Designing a nanobody against thioredoxin domain-containing protein 17

The target is thioredoxin domain-containing protein 17 from Parasitengona, a group of mites. The site lies near the C-terminal end of the chain, where a short strand, helical segments and their adjoining loops present a mix of hydrophobic, polar and acidic side chains. The binder is a nanobody of 125 residues.

Target sequence: MNEITVNSCSELNETLQQKKNEFRKIFILFTGSKDSEGNSWCPDCVKAEPVVKKTITKYSDQPSSLFVTAFVGARDVWKSAENAFRTSKDYRVRCVPTILKYGTSLRLEENQCADESLLEMLLEEE

Starting nanobody: QVQLVESGGGSVQAGGSLRLSCAASGYTSSIIMMGWFRQAPGKEREGVAALLAGSGRTYYADSVKGRFTVSLDNAKNTVYLQMNSLKPEDTALYYCAAVNELINFLRSLERIDYWGQGTQVTVSA

The predicted pose of the binder on its target:
């Protein structure tokens, strides 16, 4: 499956506008931003990362699927009630990590994102 | 809230068939997964079968694969469990269950949001 990284809600919105007609399935991971040394402030995000990477690799032969990684900001940016990912009617992100199937009500939150069986269920859902 | 009402339980001889029904009512648009658990006397409640309400993709416990089929009628908000080639060890109280999120349904009893009252299935030798 194809992968893209974005660093803001505006960038995510623009990416989805450009890509939504090219892909049958779009998944979005919302995760804590990393510092200049590559360290994450989000323990659940750190736990989920290797499982997500491993699981996406199993579906590398799906050209009709897109996986977008959206960094939500540093801890203080994320904790703001005004964070654009939180206020968006399309995403309504309440916690990180969150993985959702765009255009559906299907999502995984927090520790669920580190469960390979749940990730497979989400990625395989039509 | 969601209410689940099971029906179709009863007694049958080994090798027979039964079809359980579970009608869902209330705020059913929130339901992501539905399925069945069972509890035999003196045993823990265990997952039997589940499906994703959107796609209809199904999951089964190993003990019932090939014999049981779970299905959904979206128009009636009703999930069915077709039980074929029944064995005495299938004797149990069968519960309909529903959840508002993706879970490992068959293994995550504690994560279930809504339960039915149960319907008895008795399989005689």
């Amino acid at each position: 499956m194809n992968e893209i990284t974005v660093n803001s809600c505006s960038e995510l919105n623009e990416t989805l506008q450009q890509k939504k007609n090219e892909f049958r399935k779009i998944f979005i991971l919302f995760t804590g931003s990393k510092d200049s040394e590559g360290n994450s402030w989000c323990p659940d995000c750190v736990k989920a990362e290797p499982v997500v990477k491993k699981t996406i690799t199993k579906y590398s032969d799906q050209p009709s699927s897109l996986f977008v990684t959206a960094f939500v900001g540093a801890r203080d940016v994320w904790k703001s009630a005004e964070n654009a990912f939180r206020t968006s009617k399309d995403y309504r992100v309440r916690c990180v990590p969150t993985i959702l199937k765009y255009g559906t009500s299907l999502r995984l939150e927090e520790n669920q994102c580190a469960d390979e069986s749940l990730l497979e269920m989400l990625l395989e859902e039509e | 809230q969601v209410q689940l009402v099971e029906s179709g339980g009863g007694s049958v001889q080994a090798g027979g068939s039964l079809r359980l029904s579970c009608a869902a009512s209330g705020y059913t648009s929130s339901i992501i997964m539905m399925g069945w658990f069972r509890q035999a006397p003196g045993k823990e409640r265990e997952g039997v079968a589940a499906l994703l309400a959107g796609s209809g993709r199904t999951y089964y416990a190993d003990s019932v694969k090939g014999r049981f089929t779970v299905s959904l009628d979206n128009a009636k908000n009703t999930v069915y469990l077709q039980m074929n080639s029944l064995k005495p060890e299938d004797t149990a109280l069968y519960y309909c269950a529903a959840v508002n999120e993706l879970i490992n349904f068959l293994r995550s009893l504690e994560r279930i949001d809504y339960w039915g009252q149960g319907t008895q299935v008795t399989v005689s030798a």

Nothing here is measured: every structure and every effect on binding is a computed prediction. Residues are numbered sequentially along each chain, not by an antibody scheme.

At the start, the nanobody reaches the target with all three of its CDR loops. CDR1 touches the target's Leu106 and Met121, CDR2 meets Met121, Glu124 and Glu125, and CDR3 lies across several leucines and the polar Gln112 and Asp115. Each trial makes one or more replacements in the baseline, meaning the best design so far, and is compared with it.

Trial 1. Tyr59Ser+Glu101Leu changes the binder's Tyr59 in CDR2, which rests against the target's Met121, and its Glu101 in CDR3, which hydrogen bonds to the target's Gln112. With this pair, the binder is predicted to bind less tightly, and the baseline stays. No reliable binding pose emerges. Serine is probably too small to cover the methionine, and a leucine side chain cannot hydrogen bond, but the two effects cannot be separated.

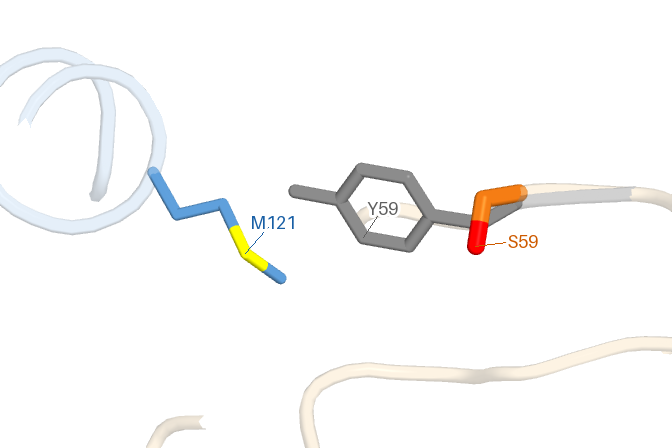
Tyr59Ser near the target's Met121, laid onto the earlier design's pose, with the old side chain in gray, the new one in orange and target residues in blue. These views use one predicted model apiece and draw its polar contacts as dashes; the description keeps to bonds found in a majority of the models.

Trial 2. Ile32Leu alters a CDR1 residue that sits against the target's Leu106. The variant is likely to bind far less avidly than the baseline and is set aside. It cannot be placed on the target with confidence. The two side chains are equal in size and similarly hydrophobic, so shape may be what counts: isoleucine branches right beside the backbone, leucine one carbon farther out.

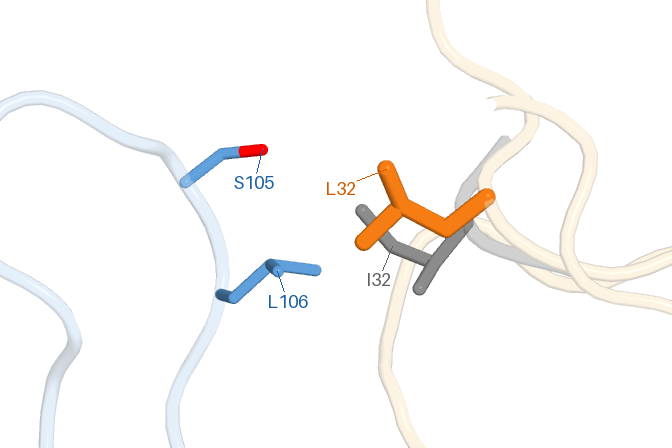
Ile32Leu with the target's Ser105 and Leu106.

Trial 3. Tyr59His puts a different ring in place of the tyrosine lying on the target's Met121. There is reason to expect that it makes binding weaker, so tyrosine stays. Histidine still lies against Met121, but its ring is smaller and more polar, and presumably makes a poorer partner for methionine.

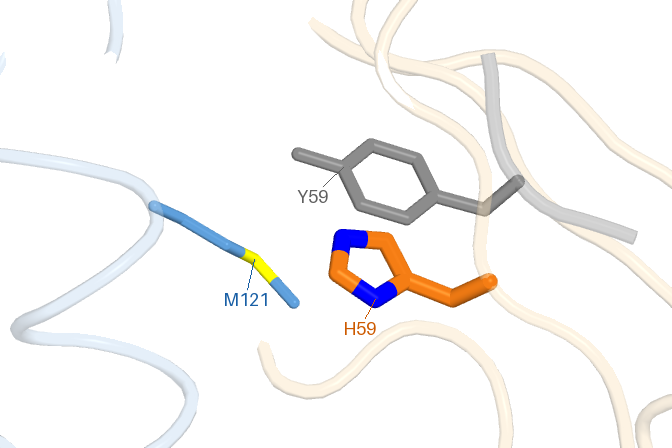
Tyr59His with the target's Met121.

Trial 4. Met33Gln+Asn100Asp replaces Met33 in CDR1, another partner of the target's Met121, and Asn100 in CDR3, which has no consistent contact with the target. Introducing both is predicted to lower binding, and neither is kept. The pose becomes uncertain. Glutamine would bring a polar amide to a hydrophobic contact, and aspartate adds negative charge near an acidic surface; either could be responsible.

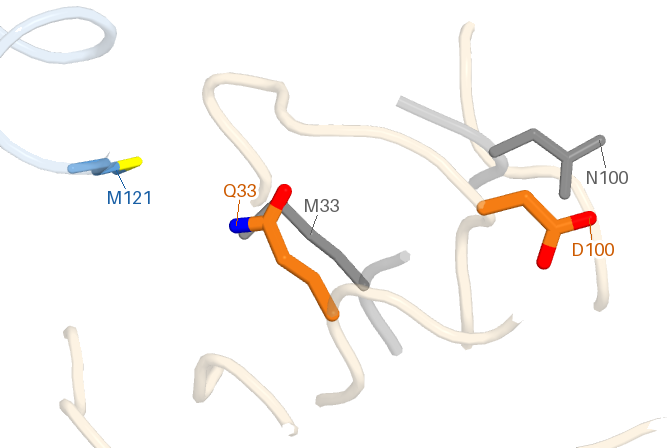
Met33Gln+Asn100Asp with the target's Met121.

Trial 5. Arg57Ile+Arg111Lys replaces two binder arginines. Arg57 in CDR2 lies along the target's Glu124 and forms a salt bridge with it, while Arg111 in CDR3 only grazes the target's Gln112. If both replacements were made, binding would probably be badly compromised, so the baseline stands. No dependable pose is found. Losing the salt bridge is the natural suspect, since the other replacement keeps its charge, though this trial alone cannot show that.

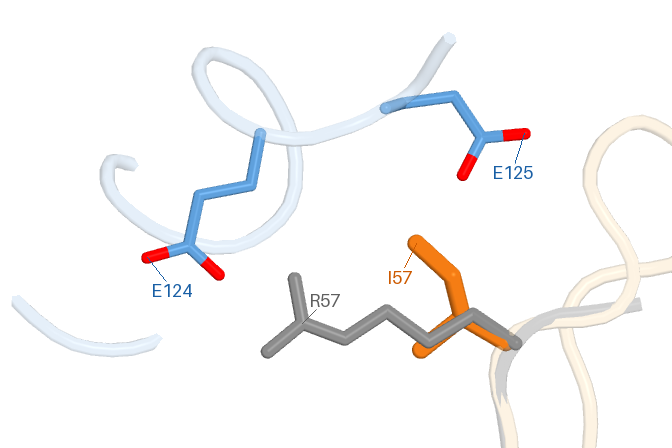
Arg57Ile laid onto the earlier design's pose, with the target's Glu124 and Glu125.

Trial 6. Glu101Gly+Arg111Lys changes two CDR3 residues beside the target's Gln112: Glu101 hydrogen bonds to it and Arg111 brushes it. For binding, the combination is predicted to be beneficial, and it becomes the baseline. Neither new residue holds a lasting contact, but over in CDR2 the backbone of Gly54 gains a hydrogen bond to the target's Glu125. Removing a negative charge near an acidic site may help, or glycine may let the loop settle differently, but neither replacement can be credited alone. The result does suggest that Arg57Ile was the main problem in trial 5.

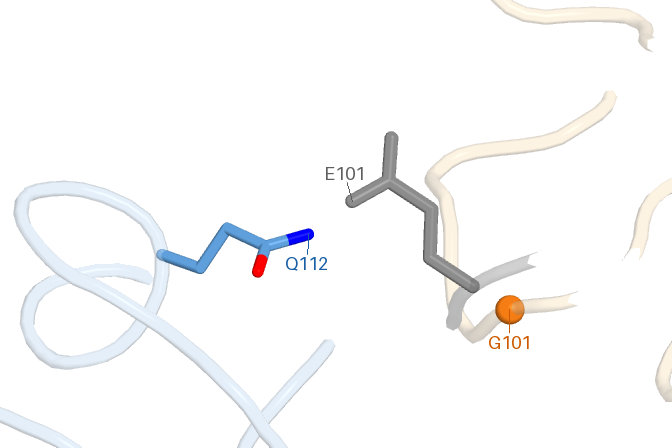
Glu101Gly with the target's Gln112.

Trial 7. Leu52Ile changes a CDR2 residue that, in the new baseline, makes only glancing contact with the target's Glu125. With Leu52Ile, the binder is predicted to bind more tightly, and the replacement is carried forward. Isoleucine settles against Glu125, although the backbone hydrogen bonds from the binder's Gly54 and Ser55 to that glutamate disappear. A snugger fit seems to outweigh them, perhaps because water competes well for hydrogen bonds at a protein's surface.

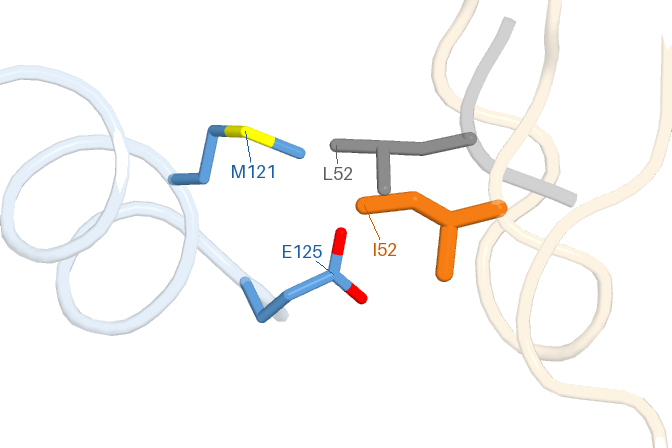
Leu52Ile with the target's Met121 and Glu125.

Trial 8. Leu102Ile makes the same swap in CDR3, where the binder's Leu102 nestles among the target's Leu106, Leu108 and Leu122 and hydrogen bonds through its backbone to Gln112. This variant is likely to bind far less avidly than the baseline, so leucine remains. No convincing pose is obtained. Branching next to the backbone may keep the side chain from reaching into the leucine cluster, or may disturb the backbone hydrogen bond.

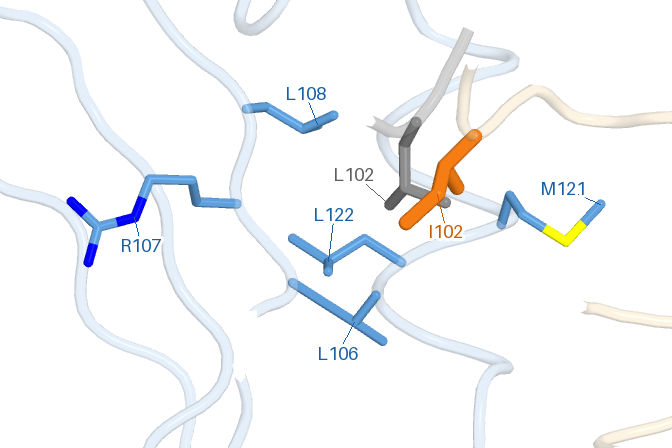
Leu102Ile with the target's Leu106, Arg107, Leu108, Met121 and Leu122.

Trial 9. Arg57Lys replaces the arginine that leans on the target's Glu124 and pairs with its charge. There is reason to expect that it makes binding neither stronger nor weaker, and the baseline keeps arginine. Lysine preserves the salt bridge without the close packing, which suggests that a positive charge on a long side chain is the important feature.

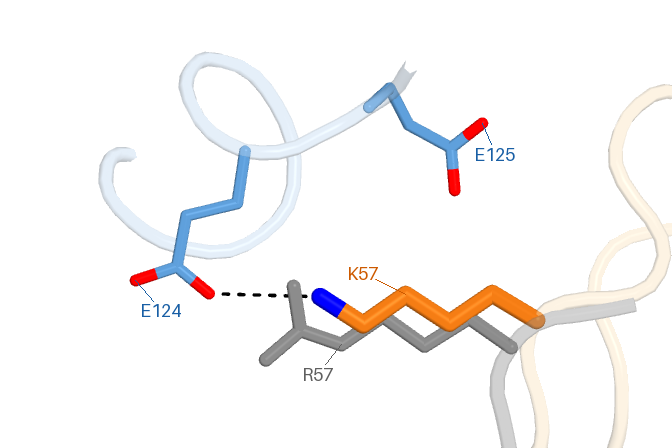
Arg57Lys with the target's Glu124 and Glu125.

Trial 10. Arg57Ser+Asn104Tyr changes the binder's partner for Glu124 along with Asn104 in CDR3, which now hydrogen bonds to the target's Asp115 and Ser117 and rests on Leu118. Introducing the pair is expected to lower binding sharply, and it is dropped. The complex has no well-defined pose. Serine cannot form the salt bridge, and tyrosine may be too bulky for the asparagine's polar niche; the share of each is unknown.

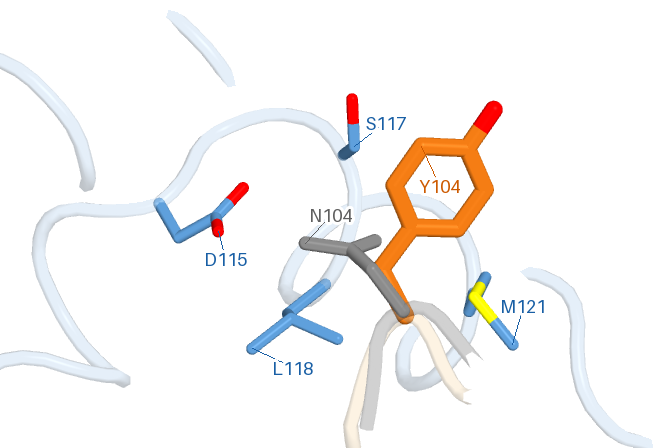
Asn104Tyr with the target's Asp115, Ser117, Leu118 and Met121.

Trial 11. Arg57His again replaces the arginine paired with the target's Glu124. If it were made, binding would probably be severely compromised, so Arg57 stays. Histidine loses touch with Glu124 and merely skims Glu125. It is shorter than arginine or lysine and mostly uncharged at neutral pH, which likely explains why it cannot stand in for them.

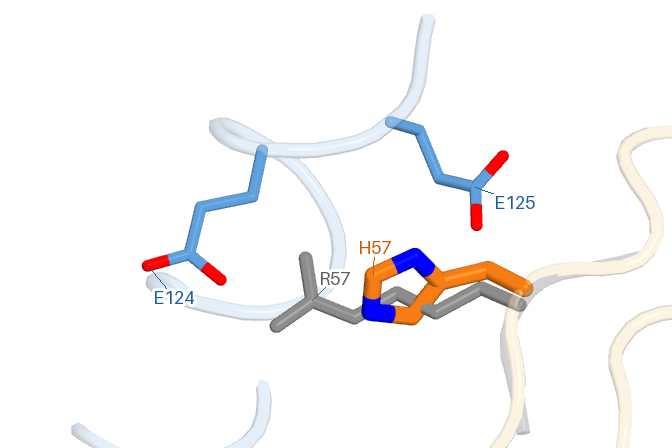
Arg57His with the target's Glu124 and Glu125.

Trial 12. Ser55Leu+Leu102Ile replaces Ser55 in CDR2, which hydrogen bonds to the target's Glu125, and Leu102, which sits in the target's leucine cluster. For binding, the pair is predicted to be strongly detrimental, and the baseline is unchanged. There is no trustworthy pose. Leucine lacks the serine's hydroxyl, but Leu102Ile does similar damage alone, so this says little about position 55.

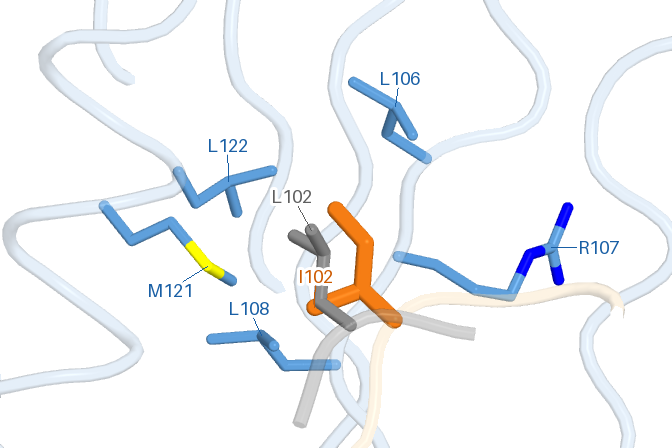
Leu102Ile with the target's Leu106, Arg107, Leu108, Met121 and Leu122.

Trial 13. Tyr59Arg+Leu102Tyr changes the binder residues that cover the target's Met121 and its leucine cluster, respectively. With these replacements, the binder is predicted to bind far less tightly, and both are discarded. Its placement is unresolved. A charged arginine beside methionine and a large ring in the leucine's place are both plausible causes.

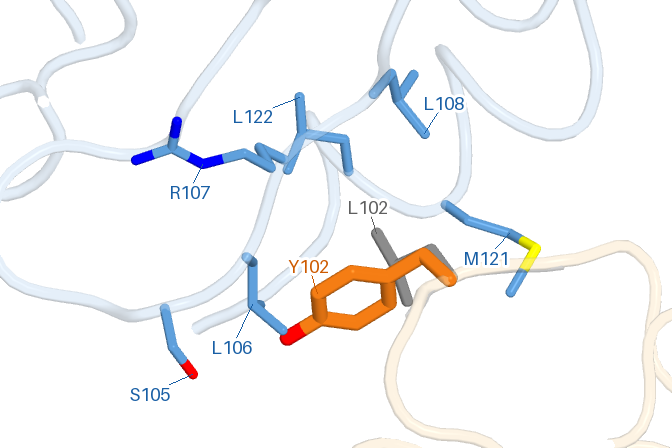
Leu102Tyr laid onto the earlier design's pose, with the target's Ser105, Leu106, Arg107, Leu108, Met121 and Leu122.

Trial 14. Ala53Thr enlarges a CDR2 residue that makes no regular contact with the target. The variant is likely to bind about as well as the baseline, which keeps alanine. Threonine finds no partner either, so this position seems to have room for a slightly larger side chain without benefiting from it.

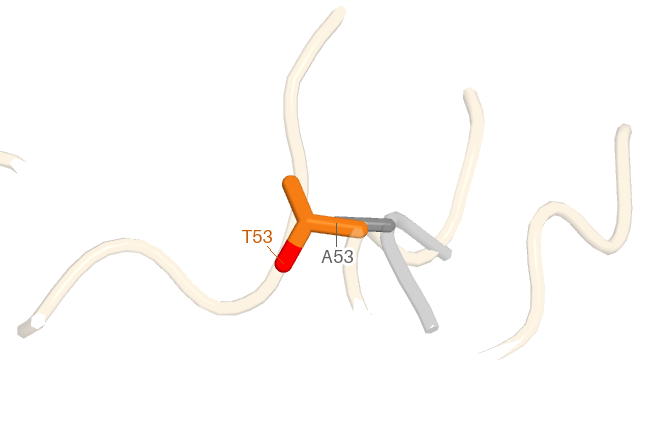
Ala53Thr, with no target residue close enough to be drawn.

Trial 15. Arg57Leu puts a hydrophobic side chain where arginine packs and forms its salt bridge with the target's Glu124. There is reason to expect that it makes binding much weaker, and it is not adopted. No clear pose is found. Only lysine has substituted successfully here, so hydrophobic bulk apparently cannot make up for the missing charge.

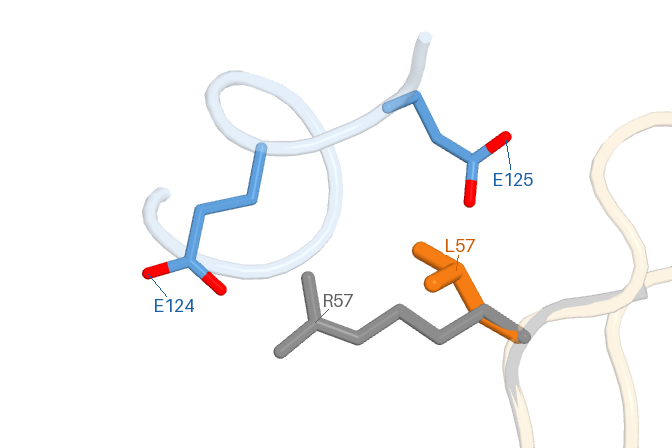
Arg57Leu laid onto the earlier design's pose, with the target's Glu124 and Glu125.

Trial 16. Leu102Trp places the largest side chain where leucine meets the target's Leu106, Leu108 and Leu122. Introducing it is predicted to lower binding greatly, so the baseline holds. Again the binder cannot be positioned reliably. Taken with the isoleucine result, this suggests that the cluster selects for leucine's size and shape, and that being hydrophobic is not enough.

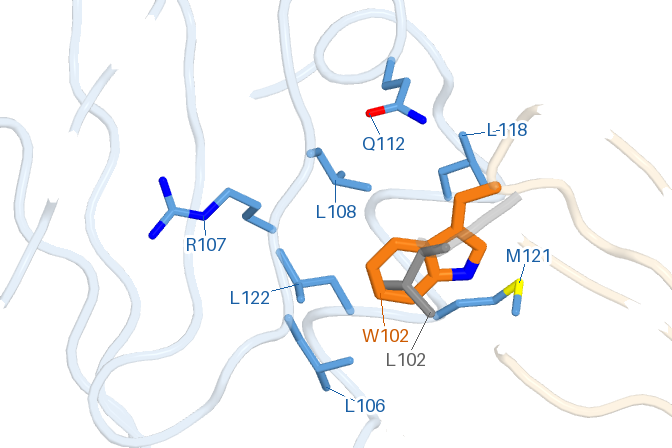
Leu102Trp with the target's Leu106, Arg107, Leu108, Gln112, Leu118, Met121 and Leu122.

Trial 17. Gly101Arg gives a side chain back to CDR3 position 101, where glycine has no stable contact with the target. If it were made, binding would probably be improved, and this variant becomes the baseline. Arginine hydrogen bonds to the target's Gln112, as the original glutamate did, but with the opposite charge. That may suit a neighborhood that includes the target's Glu109, although no salt bridge is seen.

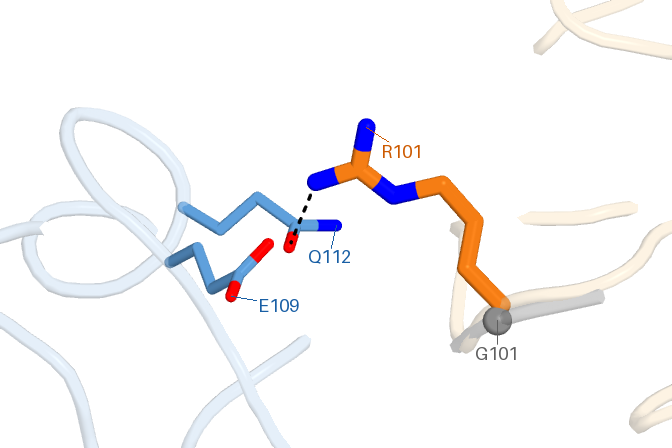
Gly101Arg with the target's Glu109 and Gln112.

The best design overall is the one from trial 17, which differs from the start by Leu52Ile+Glu101Arg+Arg111Lys. It is predicted to bind far better than the starting nanobody, and its interface is modelled with confidence. In it, the binder's Arg57 also hydrogen bonds to the backbone of the target's Glu124, and Leu102 also reaches Met121.

Final nanobody: QVQLVESGGGSVQAGGSLRLSCAASGYTSSIIMMGWFRQAPGKEREGVAALIAGSGRTYYADSVKGRFTVSLDNAKNTVYLQMNSLKPEDTALYYCAAVNRLINFLRSLEKIDYWGQGTQVTVSA

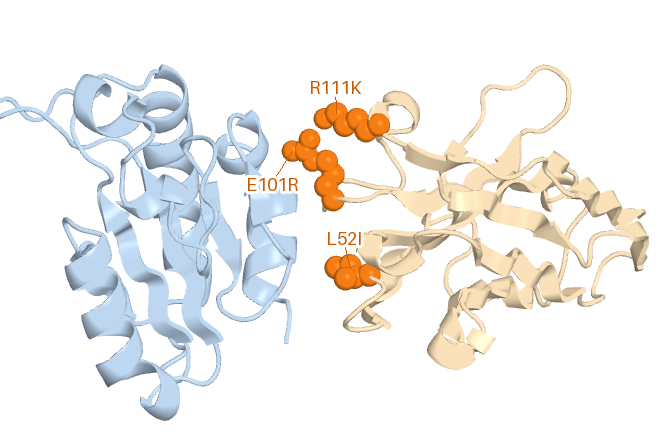
The whole final complex, with the target in pale blue, the binder in pale orange and the side chains that differ from the start as orange spheres.

For this target, the predictions favor a closely fitted hydrophobic center. The binder's position 102 does best as leucine, among the target's Leu106, Leu108, Met121 and Leu122, with isoleucine and large rings to be avoided. Position 32 prefers isoleucine to leucine against Leu106, and position 59 prefers tyrosine to histidine against Met121. Met33 also covers Met121 and is sensible to keep, though it is never changed alone.

Around that center, the predictions favor side chains that complement the target's acidic and polar residues. Position 57 needs arginine or lysine for Glu124, and uncharged replacements are best avoided. Isoleucine at 52 fits against Glu125, and arginine at 101 is the best option tried for Gln112. Ser55 and Asn104 supply hydrogen bonds to the target's Glu125 and Asp115, though their individual worth is untested, as is that of Lys111. Above all, the predictions favor choosing shape position by position: leucine to isoleucine helps at 52 and is very costly at 102.